# Fitting a nanobody to a Rhizobium DUF982 protein

A cysteine sits at the end of a helix, beside a leucine and one turn from an isoleucine. This small hydrophobic patch, flanked by charged side chains and an N-terminal strand, is our site on a DUF982 domain-containing protein from an unclassified Rhizobium.

Here is the target: MGEVVAVQMKAHWSMPVSITTPQRLIKVVRGPEEAHAALMHAWPDGVHRDRFLSAKRACIAALCGRQTPQYARTMFVYACQEARIPYREGNLPL

And here is our starting nanobody: QVQLQESGGGLVQPGGSLRLSCAASGLSSGFNILSWYRQAPGKERELVATTVLRTGDTQYADSVKGRFTISRDNAKNTVSLQMNSLKPEDTAVYYCNLAQVRGSYLYLYWGQGTQVTVSS

Predicted starting complex, target first:
């Protein structure tokens, strides 16, 4: 019988990143999981360069506990800059 | 609640192949990532391959690219690692790891490990 060991770690960023997708939708990205989904499904066509790839890797690494959620956030913001995706750091207005 | 069951380890000659499997139960409805790690005697545990179960996005360590393939069974929560062109340096205990997001927290689960020995 093998051993299963659970480890709890904070998955969300304290300061979210809000983006405006190419489809003109605003998405609030709260952590590496939502960031990965945005990179996979909401990124502009034809903009898959160094920062996009680094952000994908960093998000997966954070979700596997190999990297901090904050590092993944930094890489995600760089990918937004590379793709010229409008973004805002912090909570959205109510 | 989460259970991981590894299988498929064994003894194989250099150049041979093995297929490891990890059966996972207790998956969340949200985000699940399954990874294979390995640890050789006297060395730190290292990443081998990762797959995001929902999307199939995969990553490999440079040392195994082109030789190992991670895949998912569509009907089962089983992830396999096909290991081809095995080398003595691939000898290690291979571990299945599941990462889940539940609420605002990340949960990591480890299997018991399965031994892979590549020797003439």
């Amino acid at each position: 019988m093998g051993e299963v060991v659970a480890v709890q770690m904070k998955a969300h960023w304290s300061m979210p990143v809000s983006i405006t997708t190419p489809q003109r939708l605003i998405k609030v990205v709260r952590g590496p999981e939502e960031a990965h989904a945005a990179l996979m499904h909401a990124w502009p066509d034809g903009v898959h360069r160094d920062r996009f790839l680094s952000a994908k890797r960093a998000c997966i690494a954070a979700l596997c506990g190999r990297q901090t959620p904050q590092y993944a956030r930094t890489m995600f913001v760089y990918a937004c800059q590379e793709a010229r995706i409008p973004y805002r750091e912090g909570n959205l207005p109510l | 609640q989460v259970q991981l069951q590894e299988s498929g380890g064994g003894l194989v000659q250099p150049g041979g192949s093995l297929r490891l499997s990890c059966a996972a139960s207790g998956l969340s409805s949200g985000f699940n990532i399954l990874s294979w790690y390995r640890q050789a005697p006297g060395k730190e545990r290292e990443l081998v391959a990762t797959t995001v179960l929902r999307t199939g996005d995969t990553q490999y360590a440079d040392s195994v690219k082109g030789r190992f393939t991670i895949s998912r069974d569509n009907a089962k929560n089983t992830v396999s690692l096909q290991m081809n062109s095995l080398k003595p340096e691939d000898t290690a205990v291979y571990y299945c790891n599941l990462a889940q997001v539940r609420g605002s927290y990340l949960y990591l689960y480890w299997g018991q490990g399965t031994q892979v020995t590549v020797s003439s």

Every structure and binding effect we discuss is computed, and none is measured. Numbering runs sequentially along each chain, without an antibody scheme.

At the start, the binder's CDR1 loop lies against target Glu33, Leu63 and Cys64. CDR2 meets the helical surface around target His36 and Ile60, while CDR3 runs along the strand. Each step makes one or two substitutions in the best design so far, which we call the baseline.

## 1. Positions 33 and 105

Relative to the baseline, tyrosine in place of Ile33 with leucine in place of Tyr105 makes the predicted interaction weaker. Binder Ile33 rests on target Leu63 and Cys64. Tyrosine leaves the cysteine and hydrogen-bonds to target His36, which loses its bond to binder Asp57. Meanwhile, Leu105 only grazes target Met9 and Lys10, where the old ring packs. Either substitution could be responsible.

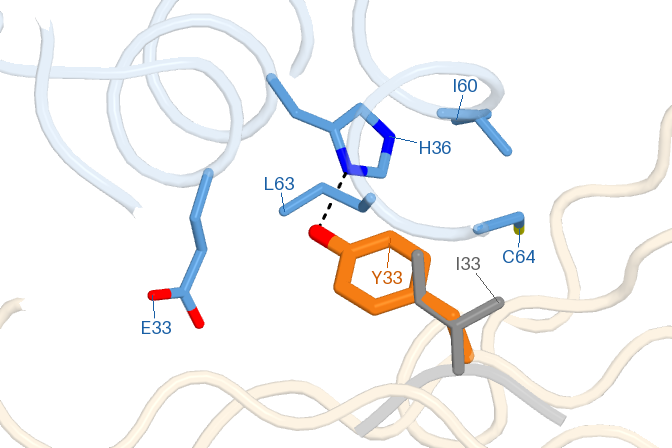
Tyrosine (orange) in place of Ile33 (gray), with target residues including His36, Leu63 and Cys64 in blue. Only one of the repeated predictions is pictured each time, with dashes for its possible hydrogen bonds; the description keeps to bonds found in a majority of the models.

## 2. Positions 31 and 33

We set valine in place of Phe31 and methionine in place of Ile33 against the baseline, and predicted binding is inferior. The smaller valine keeps the backbone hydrogen bond to target Glu33 but loses Leu63. Methionine adds target Ile60 to its contacts, yet binder Val52 comes away from Ile60 and His36. The pair may unsettle neighboring packing.

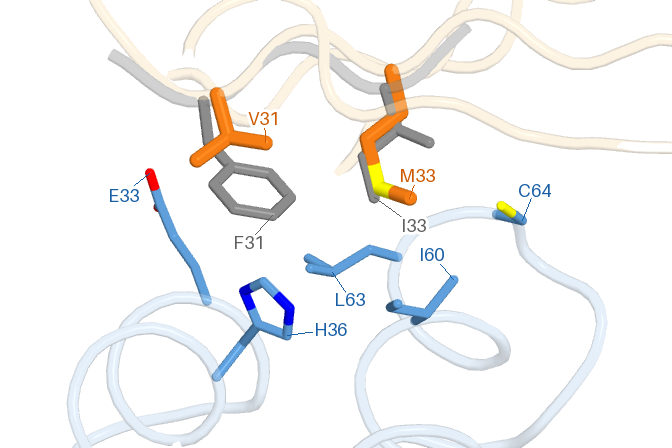
Methionine in place of Ile33 and valine in place of Phe31, near target Glu33, Ile60 and Leu63.

## 3. Positions 57 and 103

All told, histidine in place of both Asp57 and Gly103 is predicted to bind no differently. Binder Asp57 hydrogen-bonds to target His36, touches Met40 and forms a salt bridge with Lys56. Histidine trades these for packing against Ile60, which may compensate. Position 103 hardly engages the target either way, and we keep the baseline.

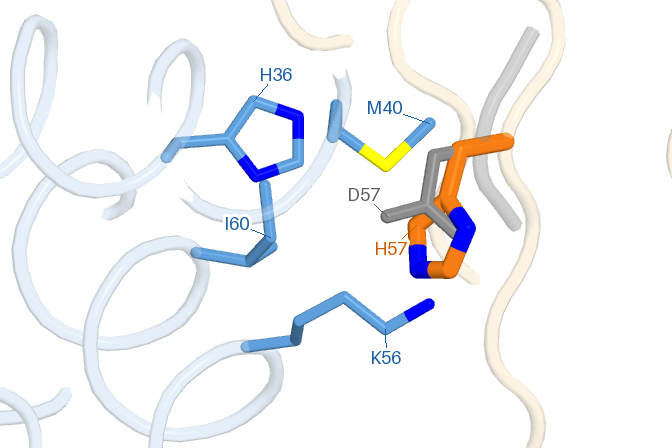
Histidine in place of Asp57, among target His36, Met40, Lys56 and Ile60.

## 4. Positions 55 and 101

So, aspartate in place of Thr55 and isoleucine in place of Val101, versus the baseline: the variant is predicted to bind tighter. Binder Asp55 settles against target Met40, which threonine only brushes. Isoleucine, one carbon larger than valine, keeps target Glu33 and also reaches Leu63. Fuller packing is a plausible cause, though we cannot divide the credit. Both substitutions carry forward.

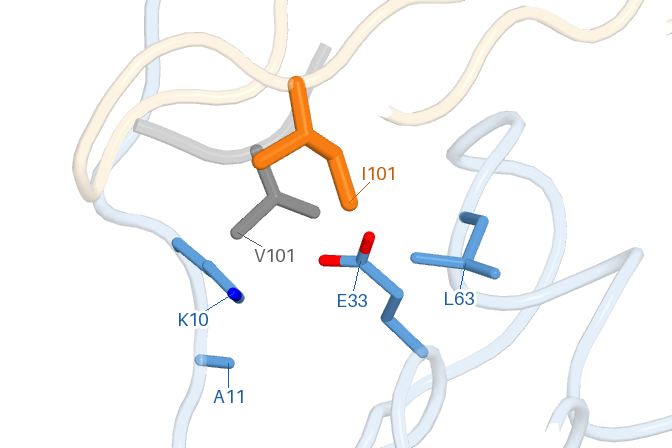
Isoleucine in place of Val101, near target Glu33 and Leu63.

## 5. Position 108

Histidine in place of Leu108 makes the modelled interaction neither stronger nor weaker. Both side chains lie against target Cys64, and histidine adds a hydrogen bond to the backbone of Leu63. That bond may only repay the cost of taking a polar ring out of water. Leucine stays.

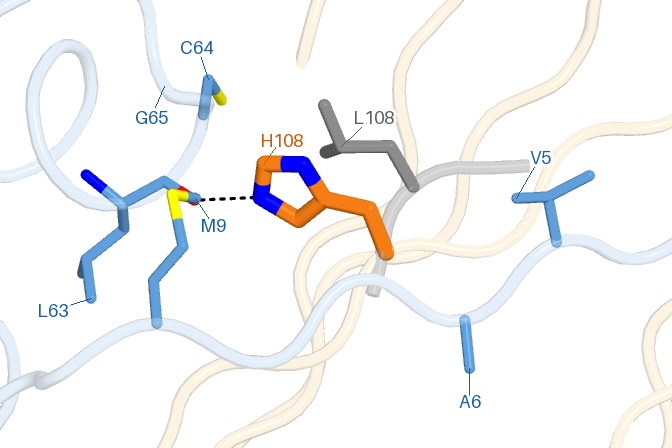
Histidine in place of Leu108, beside target Leu63 and Cys64.

## 6. Position 107

Valine in place of Tyr107 is compared with the baseline, and predicted binding is indistinguishable. Both residues merely skim target Ala6 and Val7, so the ring seems to contribute little in this pose. We keep tyrosine.

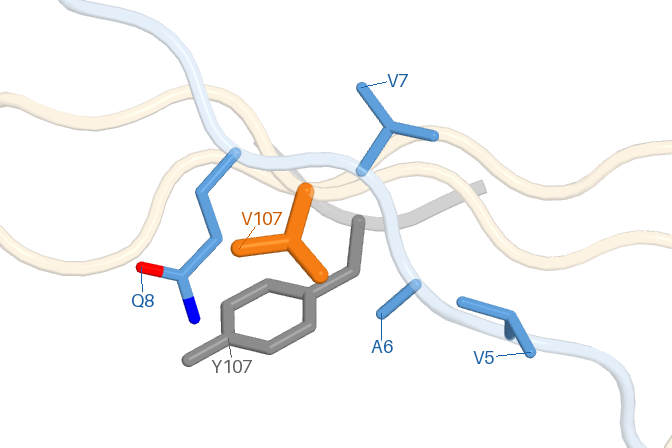
Valine in place of Tyr107, along target Ala6 and Val7.

## 7. Positions 57 and 108

With serine in place of both Asp57 and Leu108, the variant is expected to bind more weakly. Binder Ser57 still hydrogen-bonds to target His36, but has no charge to pair with Lys56. Ser108 gives up target Cys64 and only brushes Val5. We lose a salt bridge and hydrophobic packing together, and either may matter.

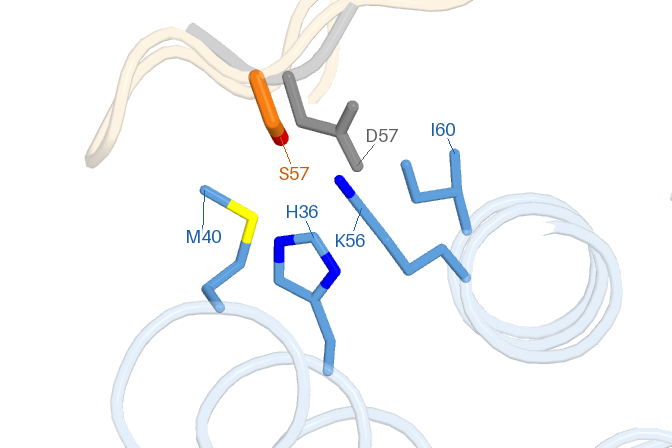
Serine in place of Asp57, near target His36 and Lys56.

## 8. Position 105

Now tryptophan in place of Tyr105, versus the baseline: they are predicted to bind the same. The larger ring keeps target Gln8 and Met9 and extends to Lys10. An added contact need not bring an advantage, and tyrosine remains.

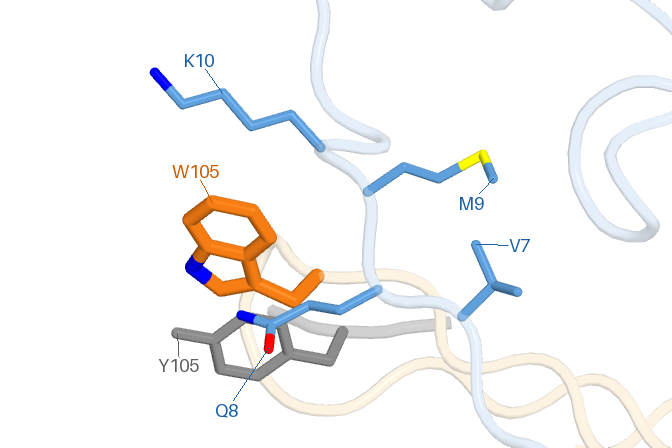
Tryptophan in place of Tyr105, beside target Gln8, Met9 and Lys10.

## 9. Positions 57 and 105

Phenylalanine in place of Asp57 with aspartate in place of Tyr105 leaves computed binding unchanged. Phenylalanine forfeits the hydrogen bond and salt bridge but spreads across target His36, Met40, Lys56 and Ile60. Binder Asp105 leaves target Met9, hydrogen-bonds to Gln8 and pairs with the charge of Lys10. Gains and losses may cancel, and neither substitution is kept.

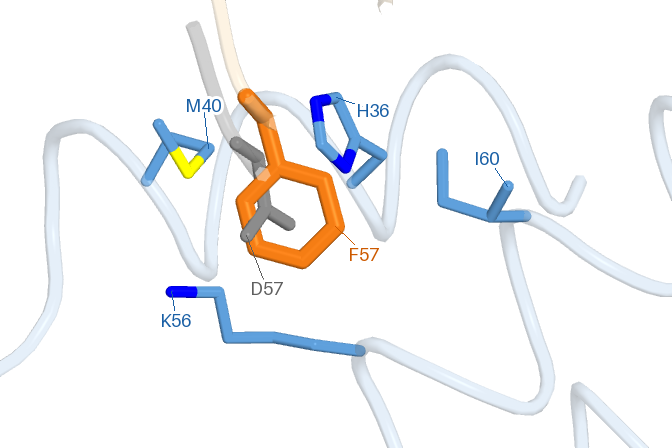
Phenylalanine in place of Asp57, among target His36, Met40, Lys56 and Ile60.

## 10. Position 31

We set leucine in place of Phe31 against the baseline, and predicted binding is comparable. Both touch target Glu33 and Leu63, whereas the earlier valine misses Leu63. Hydrophobic reach may therefore count for more here than aromaticity. Phenylalanine stays.

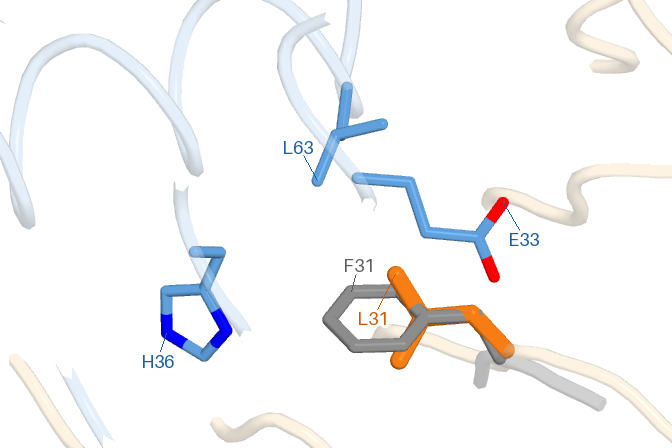
Leucine in place of Phe31, near target Glu33, His36 and Leu63.

## 11. Positions 54 and 101

All told, lysine in place of Arg54 with aspartate in place of Ile101 is predicted to bind far more weakly. No reliable pose emerges, so we can reason only from the old contacts. Binder Arg54 scarcely meets the target, and lysine preserves its charge. Ile101, however, lies against target Glu33 and Leu63, where a carboxylate would face a like charge and a greasy surface. Aspartate is the likelier culprit, though it is never tried alone.

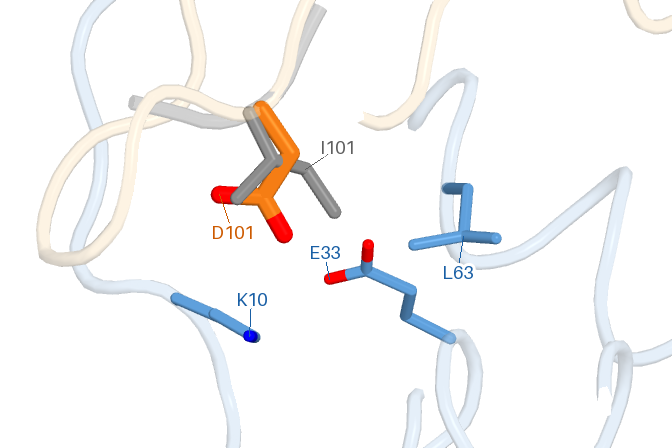
Aspartate in place of Ile101, laid onto the earlier design's pose near target Lys10, Glu33 and Leu63.

## 12. Positions 57 and 104

Next, asparagine in place of Asp57 and histidine in place of Ser104: predicted binding is weaker than the baseline's. Neutral asparagine retains target Met40 but loses the His36 hydrogen bond and Lys56 salt bridge. Binder His104 hydrogen-bonds to target His12 and the Ala11 backbone, where serine makes only glancing contacts nearby. Those gains may be too small to cover the losses at 57.

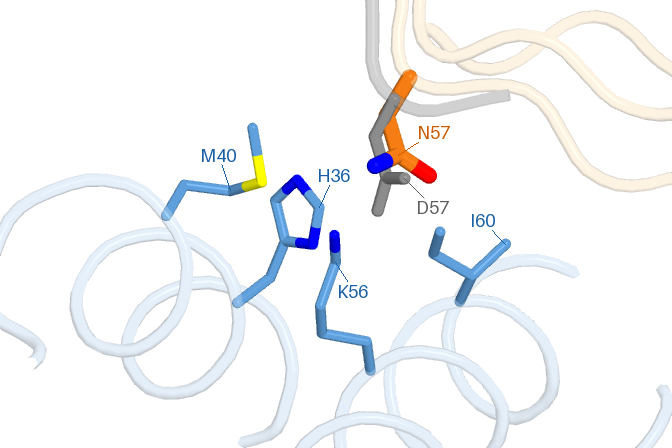
Asparagine in place of Asp57, near target His36, Met40 and Lys56.

## 13. Position 106

Relative to the baseline, threonine in place of Leu106 makes the predicted interaction stronger. Leucine leans on target Leu63, while threonine only grazes it, along with Val7 and Gln8. Elsewhere, binder Ile33 gains target Ile60. The contacts do not readily explain the improvement, although threonine's liking for extended backbones might help beside a strand. Thr106 carries forward.

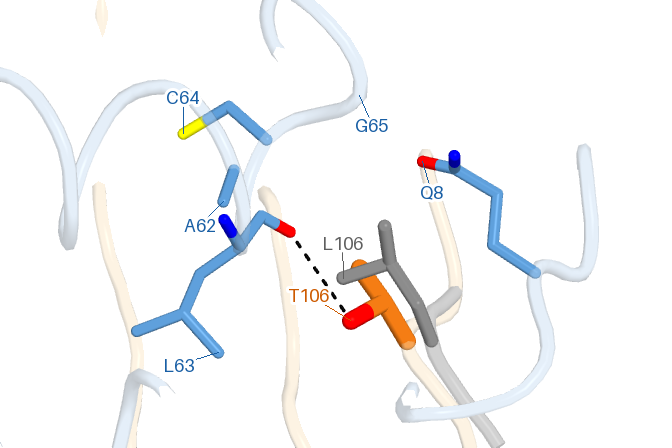
Threonine in place of Leu106, near target Gln8 and Leu63.

## 14. Positions 105 and 108

Leucine in place of Tyr105 with glutamate in place of Leu108 falls below the new baseline in predicted binding. Binder Leu105 keeps target Gln8 but loses Met9. Glu108 shifts its backbone hydrogen bond from target Ala6 to Val5, and both it and binder Ala99 lose Cys64. A charge probably suits this patch poorly, but the leucine may share the blame.

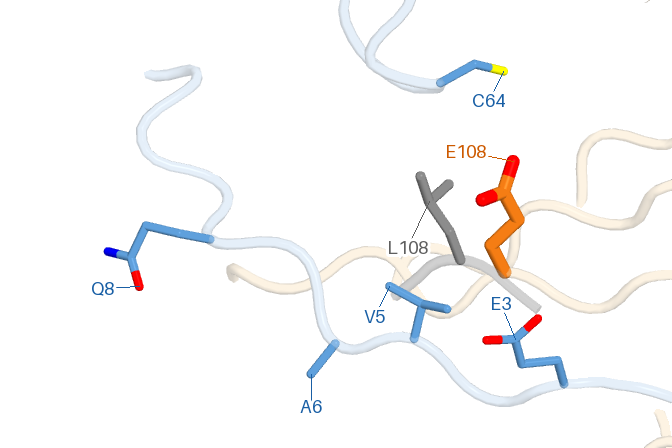
Glutamate in place of Leu108, near target Val5, Ala6 and Cys64.

## 15. Positions 99 and 108

With valine in place of Ala99 and tyrosine in place of Leu108, the variant is predicted to bind more strongly. Valine brings more hydrophobic bulk to alanine's contact with target Cys64. Tyrosine keeps that cysteine too, adds packing against target Ala6 and Gln8, and hydrogen-bonds to the Leu63 backbone. Its own backbone now pairs with target Val5 as well as Ala6. The two may help the binder grip helix and strand together, and both carry forward.

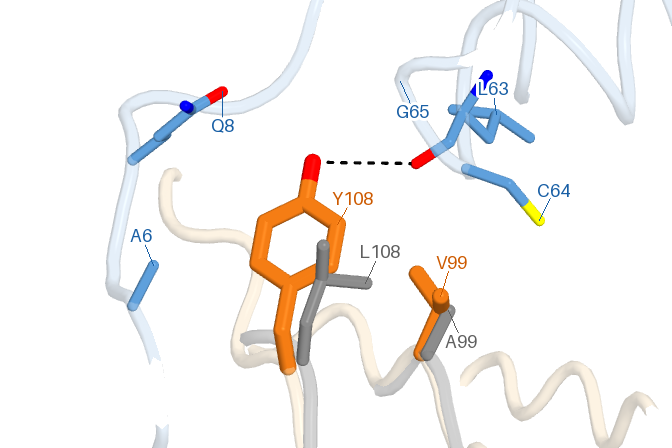
Tyrosine in place of Leu108 and valine in place of Ala99, near target Ala6, Gln8, Leu63 and Cys64.

## 16. Positions 34 and 108

So, methionine in place of Leu34 and leucine in place of Tyr108, versus the baseline: they are expected to bind the same. Binder position 34 makes no lasting target contact in either form. Leu108 holds target Ala6 but drops the tyrosine's other contacts, including Cys64. This hints that Tyr108 is dispensable once Val99 is present. The baseline stands.

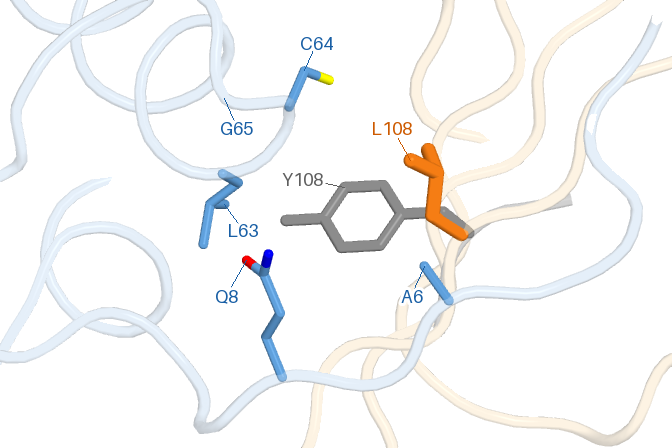
Leucine in place of Tyr108, near target Ala6, Gln8 and Cys64.

## 17. Position 107

Phenylalanine in place of Tyr107 makes the computed interaction neither stronger nor weaker. Either ring rests on target Val7, so the hydroxyl appears unnecessary. We retain tyrosine.

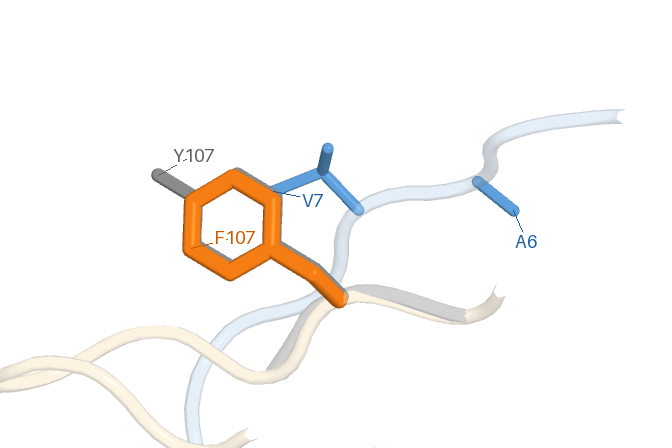
Phenylalanine in place of Tyr107, beside target Ala6 and Val7.

## 18. Positions 33 and 106

We set glycine in place of Ile33 and isoleucine in place of Thr106 against the baseline, and predicted binding is far inferior. Lacking a side chain, glycine abandons target Ile60, Leu63 and Cys64. Binder Ile106 touches target Met9 and moves its backbone bond from Gln8 to Val7, while binder Ser104 loses its bond to target Lys10. Uncovering the hydrophobic patch is probably costly, and the altered strand pairing may add to it.

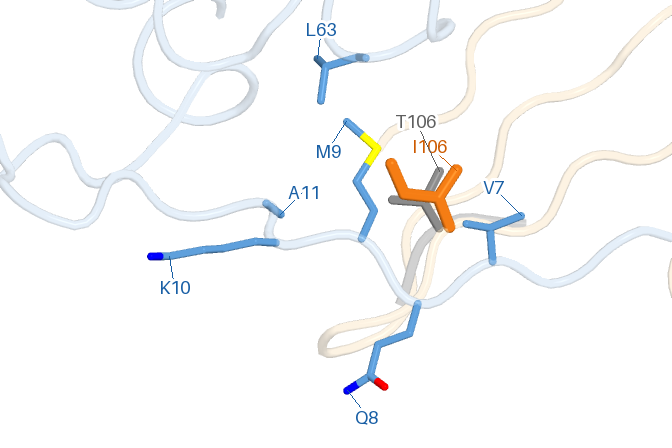
Isoleucine in place of Thr106, along target Val7, Gln8 and Met9.

## 19. Positions 99 and 105

All told, alanine in place of Val99 with tryptophan in place of Tyr105 is predicted to bind more weakly. Alanine still touches target Cys64, and tryptophan adds target Gln8 to Val7 and Met9, but binder Ile101 loses target Lys10 and Glu33. Because tryptophan alone makes no difference in step 8, suspicion falls on the smaller side chain at 99, though that comparison uses an earlier baseline.

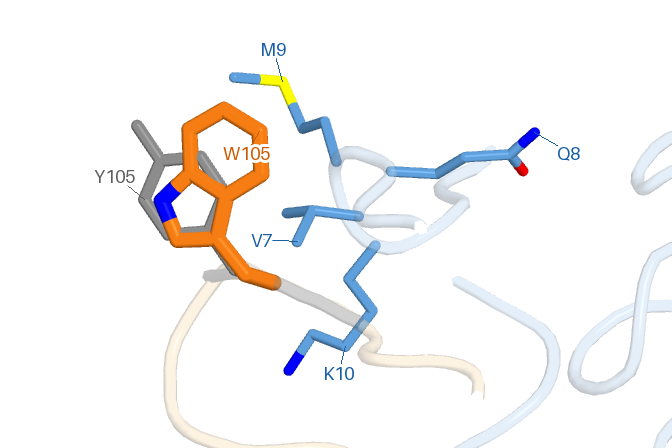
Tryptophan in place of Tyr105, along target Val7, Gln8, Met9 and Lys10.

## What this target wants

The best design comes from step 15 and carries Asp55, Val99, Ile101, Thr106 and Tyr108. It is predicted to bind far better than the start, with a confidently modelled interface.

Here is its sequence: QVQLQESGGGLVQPGGSLRLSCAASGLSSGFNILSWYRQAPGKERELVATTVLRDGDTQYADSVKGRFTISRDNAKNTVSLQMNSLKPEDTAVYYCNLVQIRGSYTYYYWGQGTQVTVSS

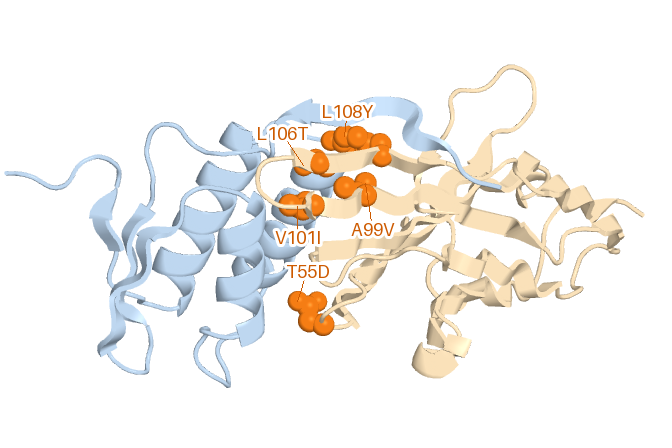
The final complex, with the target pale blue, the binder pale orange and side chains that differ from the start as orange spheres.

The predictions favor hydrophobic cover over target Ile60, Leu63 and Cys64. On the binder, that means isoleucine at 33 and 101, valine at 99, and phenylalanine or leucine at 31. Much of this evidence comes from paired substitutions, so individual contributions remain uncertain.

Along the target strand, they favor a CDR3 that pairs backbone to backbone, with threonine at 106 and a sizeable side chain at 108, such as tyrosine, leucine or histidine. Position 107 is tolerant, and 105 accepts tyrosine or tryptophan. At binder position 57, aspartate suits target His36 and Lys56, although variants with a ring reaching Ile60 hold level.

The predictions argue most strongly against designs with glycine at 33 or aspartate at 101. They also disfavor designs carrying valine at 31, tyrosine or methionine at 33, serine or asparagine at 57, leucine at 105, or serine or glutamate at 108. The favored binder fits the hydrophobic patch closely, follows the strand, and places its charges where the target offers a partner.